Side-chain replacements in a minibinder against the MJ1458 ACT domain

The target was the ACT domain of the uncharacterized protein MJ1458 from Methanocaldococcus jannaschii.

Target sequence: GISIEAENKVGVLHKLTGILSELGGNITYTQQFIKDDGKIGFIYMEVEGIKDIEELKRRMESCECVKSFEIHSSLKKIYG

Starting binder sequence: SAINRLAYDLVNILGNAQSPDEVAEGVVRALRRAGLEADIDIDRGEDDDEESVTIYISVRDPRTGERARFYLYWEKDKGSDDYQWTFRMERN

This is the structural model for those sequences.
């Protein structure tokens, strides 16, 4: 699993999904909450097929709009 | 693959939509472009506080025989710019 906190601005989600696509990701689950009156986005994703996890981390953390990025074990796939 | 490309399109539609109607319109447009055999079921919801849409999609790629099912949910608060959505895909 992948957790991202990012600004809710035009083009941010497209950029994040572009990184995943370029690294060979297959998205199987995504949930997003937009809070703080539309300003802050919290994204959780389940993605398969990415082999270069360090490159994923570098590219996501290089995005100015990404405030935090975390990769979780499969045990964190359980949702309420 | 065509199914994975559709998955990315659907996620981006959900993340950029401003209303349940925009979600539904975007999904229909994406399915037309995908070149897949598709079945879609759209269910809208609304109460005093929220408006929402739930979409179930079943697809088959006629070239490969691959199949997938998608579950999409999108809702927006009426009193703010807060919203949330869920995307799920299952391959067969």
């Amino acid at each position: 699993g992948i957790s991202i906190e990012a600004e809710n601005k035009v083009g941010v989600l497209h950029k994040l999904t572009g990184i995943l696509s370029e690294l060979g990701g297959n998205i199987t689950y995504t949930q997003q909450f937009i809070k703080d009156d539309g300003k802050i986005g919290f994204i959780y994703m389940e993605v398969e097929g990415i082999k270069d996890i360090e490159e994923l981390k570098r590219r996501m953390e290089s995005c100015e709009c990404v405030k935090s990025f975390e990769i979780h074990s499969s045990l964190k796939k359980i949702y309420g | 693959s065509a199914i994975n490309r559709l998955a990315y399109d659907l996620v981006n539609i959900l993340g950029n939509a401003q209303s349940p109607d925009e979600v539904a319109e975007g999904v229909v447009r994406a399915l037309r472009r995908a070149g897949l055999e598709a079945d879609i079921d759209i269910d809208r919801g609304e109460d005093d506080d929220e408006e929402s849409v739930t979409i179930y999609i079943s697809v088959r790629d006629p070239r490969t025989g691959e199949r997938a099912r998608f579950y999409l949910y999108w809702e927006k608060d009426k009193g703010s710019d807060d919203y949330q959505w869920t995307f799920r895909m299952e391959r067969n």

All structures and binding outcomes were computational predictions, and none was checked by experiment.

Following the binder replacements Y8H, Y83W and R88A, the complex was predicted to be far less stable, and the starting design remained the running best. Binder Y8 had rested against target T17, L20, S21 and I27 and hydrogen-bonded to the target backbone, while binder Y83 and R88 had contacted target I34 and Y29, respectively. The variant could not be placed reliably on the target, so its contacts were unknown, and no single replacement could be blamed.

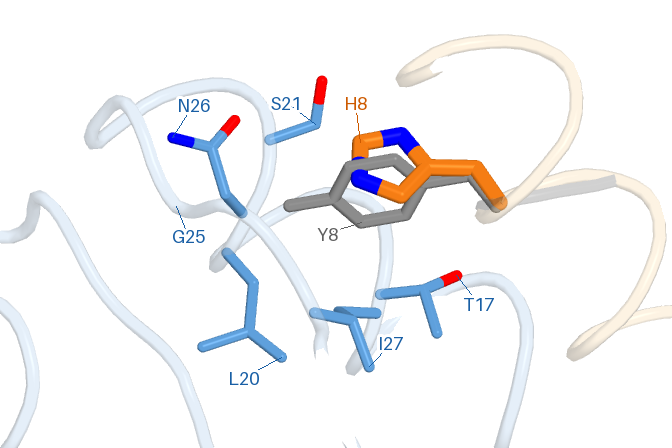
Y8H overlaid on the earlier pose near target T17, L20, S21 and I27, with the old side chain gray, the new one orange and target residues blue. In every panel, a dashed line is a polar contact in that particular model; the description keeps to bonds found in a majority of the models.

The binder bearing Q84R and F87M outperformed the running best in the prediction, and both replacements were kept. Binder R84 lay against target F33, as the glutamine had. Binder M87 preserved the backbone hydrogen bond to target T30 but gave up the phenylalanine's packing along target I27 to T30. A flexible side chain may have suited this strand pairing better, although the contacts alone did not explain the gain.

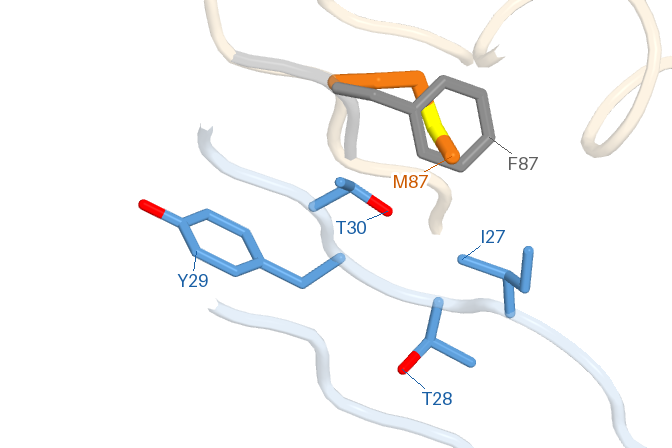
F87M beside target I27, T28, Y29 and T30.

The combination of A7R, V11P and Y83F was flagged for a predicted affinity loss and set aside. Binder R7 reached target N26, which binder N4 no longer contacted, and binder F83 retained the tyrosine's contacts with target I34. Binder V11 had nestled against target L13, I27 and T30, whereas proline only grazed target L13 and T30. Proline lacks the amide hydrogen that a helix relies on, making it a plausible but unisolated cause.

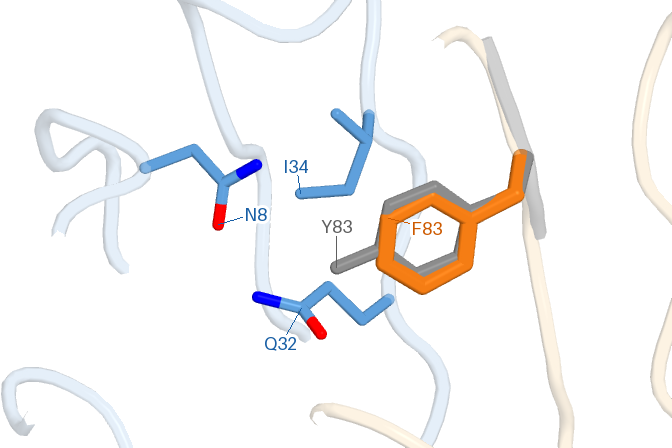
Y83F with target N8, Q32 and I34.

Following W85N, the modelled complex was more stable, and this variant became the running best. Binder N85 lost the tryptophan's contact with target T30 but kept its backbone pairing, additional hydrogen bond and packing with target Q32. The backbone of binder V11 also gained a hydrogen bond to that glutamine, suggesting that a small polar neighbor left it room to engage the binder helix.

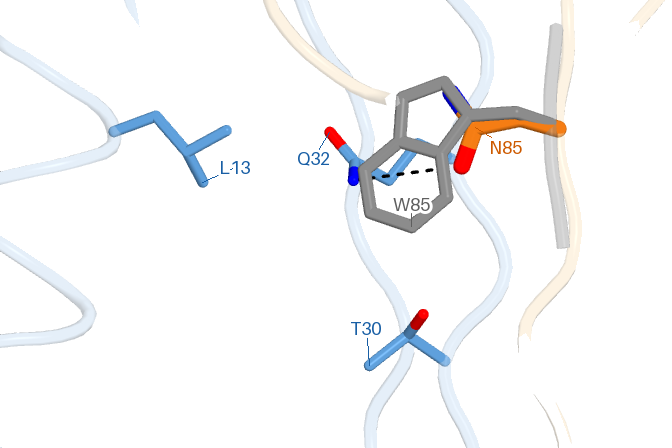
W85N near target L13, T30 and Q32.

The binder bearing Q18R, Y56N and D77I was predicted to outperform the running best and took its place. None of the original residues had held a steady target contact. Binder R18 now formed a salt bridge with target D36 and a hydrogen bond with target N8, binder I77 laid its nonpolar side chain against target F33, and binder N56 stayed out of contact. Binder D81 also paired with the backbone of target D36, and binder D82 formed a salt bridge with target K35. Both charge matching and hydrophobic contact may have helped, but their shares were not separated.

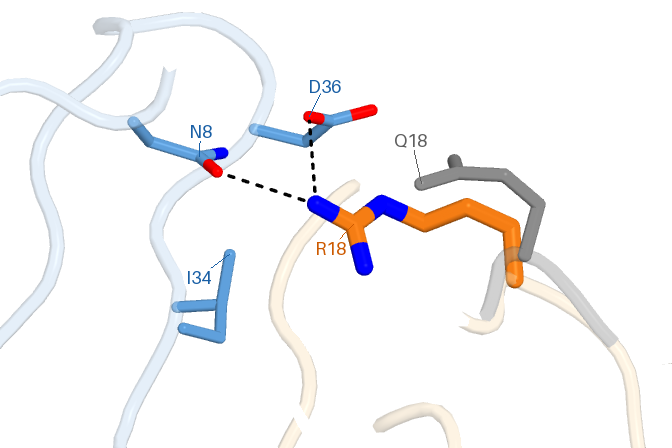
Q18R with target N8, I34 and D36.

The paired reversions R18Q and M87F were flagged for a computed loss of affinity and were not kept. Binder Q18 lost the arginine's links to target N8 and D36, and binder I77 came away from target F33. Binder F87 regained its broad packing along target I27 to T30, but the extra contact did not yield a better design.

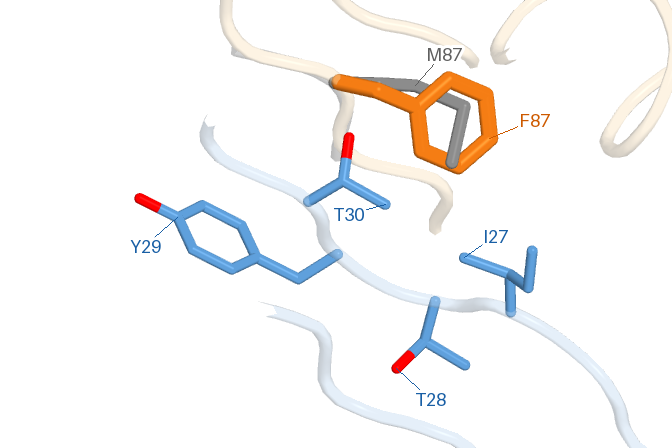
M87F alongside target I27, T28, Y29 and T30.

Following N85R, the complex was predicted to be far less stable, so the asparagine stayed. Binder R85 still paired with the backbone of target Q32 and leaned on that residue, but the additional hydrogen bond disappeared, as did the one from binder V11. Since tryptophan had also fared worse than asparagine, the site appeared to prefer a compact hydrogen-bonding side chain.

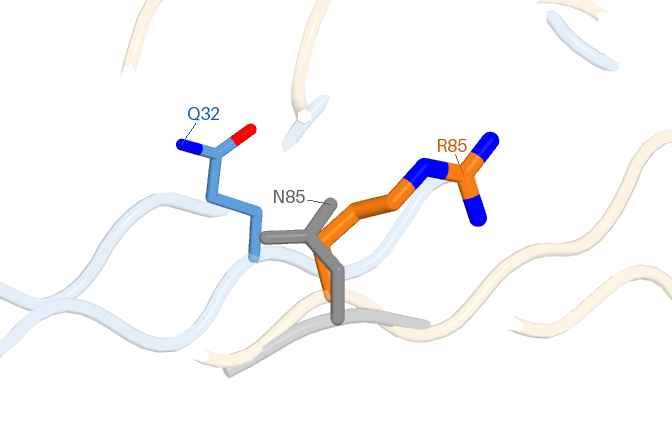
N85R next to target Q32.

The binder bearing N16D outperformed the running best in the model, and the replacement was carried forward. Binder N16 had only brushed target L13, whereas the aspartate lay against target H14 and hydrogen-bonded to it. A carboxylate is a good acceptor for a histidine ring NH, which probably outweighed the hydrogen bonds lost from binder N12 and R18.

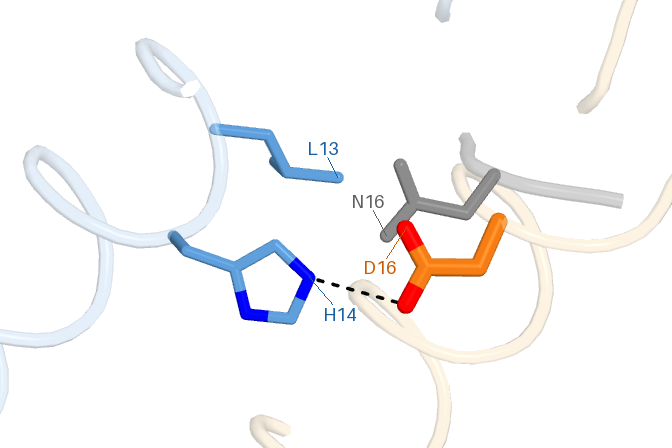
N16D near target L13 and H14.

R44I was flagged for a large predicted affinity loss and dropped. Neither side chain at this binder strand position made a lasting target contact. Elsewhere, binder D81 lost its packing against target D36 and approached the like-charged target D37, and binder Y83 lost its packing against target I34. The effect was presumably indirect, perhaps acting through the binder's fold.

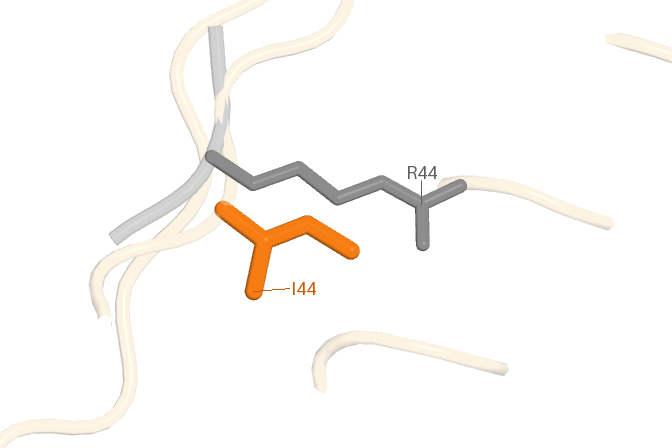
R44I, with no target residue close enough to draw.

Following S80T, the computed complex was less stable, and serine was retained. This binder loop position had no steady target contact with either residue, so the contacts did not explain the cost of the added methyl group.

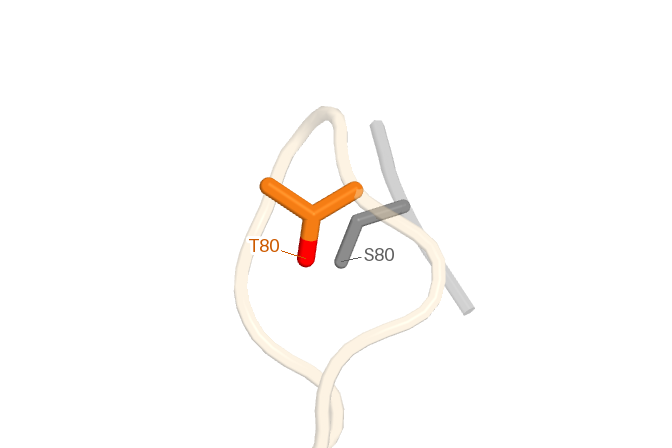
S80T, with no target residue near enough to show.

The binder bearing R44I, G45E and S80T was predicted to fall far short of the running best and was discarded. None of these positions engaged the target before or after. Binder D81 and Y83 lost the same packing as with R44I alone. Both R44I and S80T had been unfavorable singly, so the part played by G45E was unclear.

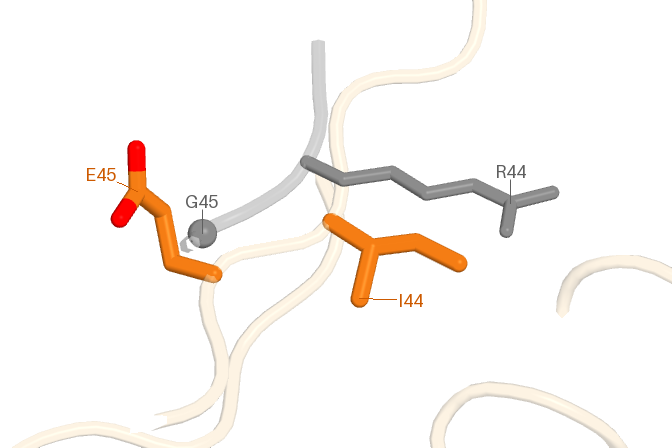
R44I and G45E, with no target residue in drawing range.

M89F was flagged for a large loss of modelled affinity and was not adopted. Like the methionine, binder F89 paired with the backbone of target T28 and rested against it, but binder Y83 lost its packing against target I34. A rigid ring at one end of the paired strand may have disturbed the other end, although the local contacts gave no sign of this.

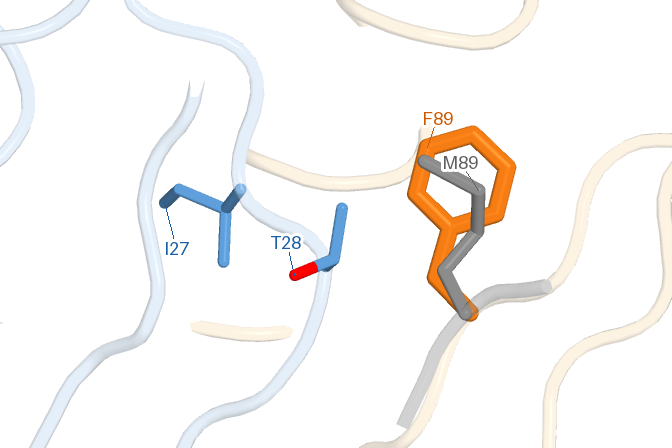
M89F beside target I27 and T28.

Following V28I and G45E, the complex was expected to be far less stable, and the running best stood. Neither binder position contacted the target steadily, yet binder V11 lost its hydrogen bond to target Q32 and binder D81 lost its hold on target D36. A larger helix residue or the removal of a flexible loop glycine could have shifted the scaffold.

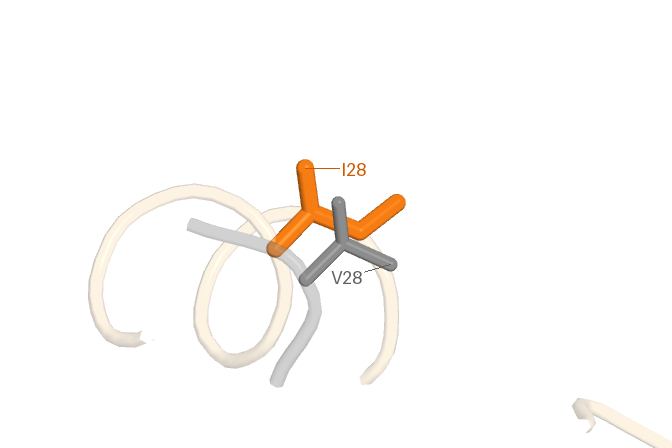
V28I, with no target residue close enough to appear.

The binder bearing D82N and R88Q underperformed the running best in the prediction and was set aside. Binder N82 still lay against target F33 and K35, but the neutral amide lost the salt bridge to that lysine and the hydrogen bond to the backbone of target D36. Binder Q88 kept the contact with target Y29. The missing salt bridge was a likely cause, though R88Q may have contributed.

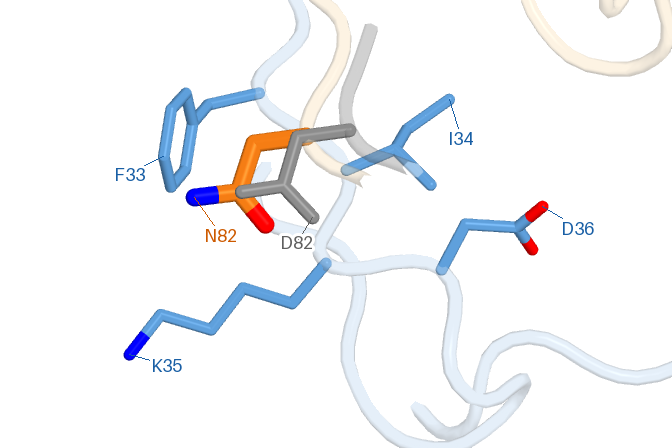
D82N with target F33, I34, K35 and D36.

E50S was flagged for a large computed affinity loss and was not kept. Neither residue at this binder loop position engaged the target, but binder D81 lost its backbone pairing with target D36, and binder D82 its salt bridge with target K35. The contacts did not reveal how the change reached these residues.

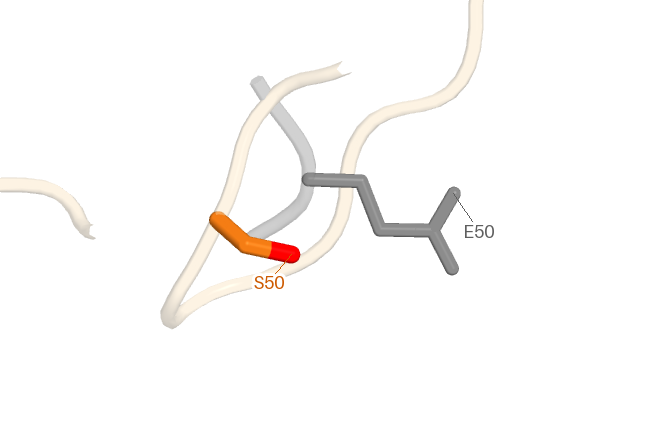
E50S with the old binder overlaid on the new pose and no target residue near enough to draw.

Following R88L, the predicted complex was less stable, and arginine was retained. Both side chains rested on target Y29, but the salt bridge between binder D82 and target K35 was lost. Nonpolar contact with the tyrosine was apparently insufficient, and arginine's length or charge may have mattered.

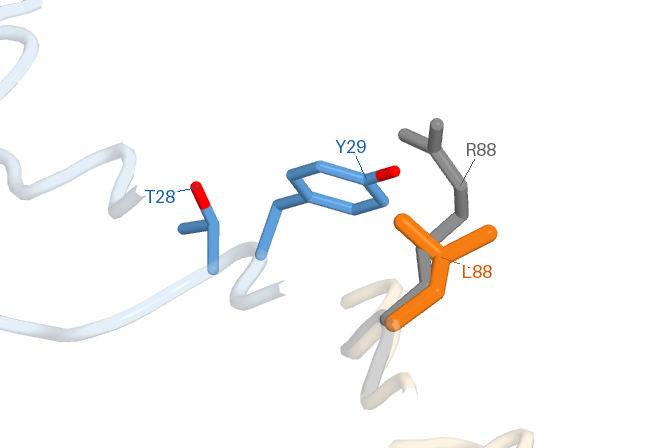
R88L near target T28 and Y29.

The best design overall carried N16D, Q18R, Y56N, D77I, Q84R, W85N and F87M. It was predicted to be far better than the starting design, and its interface was modelled with confidence.

Final binder sequence: SAINRLAYDLVNILGDARSPDEVAEGVVRALRRAGLEADIDIDRGEDDDEESVTINISVRDPRTGERARFYLYWEKIKGSDDYRNTMRMERN

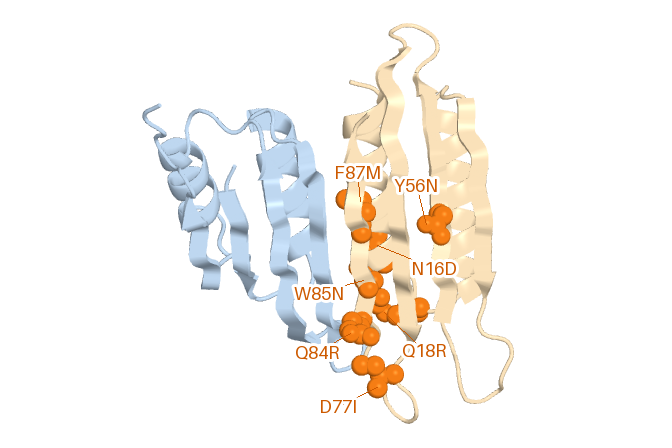
The final complex, with the target pale blue, the binder pale orange and side chains that differ from the start as orange spheres.

The predictions favored a binder strand whose Y83, N85, M87 and M89 paired through the backbone with target I34, Q32, T30 and T28, respectively. Along that strand, single replacements supported a small polar residue at 85, arginine over leucine at 88 and methionine over phenylalanine at 89, while methionine at 87 was supported only in combination. On the binder helix, aromatic Y8 and aliphatic V11 covered the patch around target I27, and an acidic residue at 16 suited target H14. The favored binder loops offered nonpolar I77 to target F33, acidic D82 to target K35 and basic R18 to the target's acidic loop, where its final partner was target D37, although none of these was tested alone.

The predictions disfavored long or bulky residues at binder position 85, as well as combinations that put histidine at 8, proline at 11 or a neutral residue at 82. They also favored keeping binder R44, E50 and S80, where the replacements tried were costly despite the absence of steady target contact.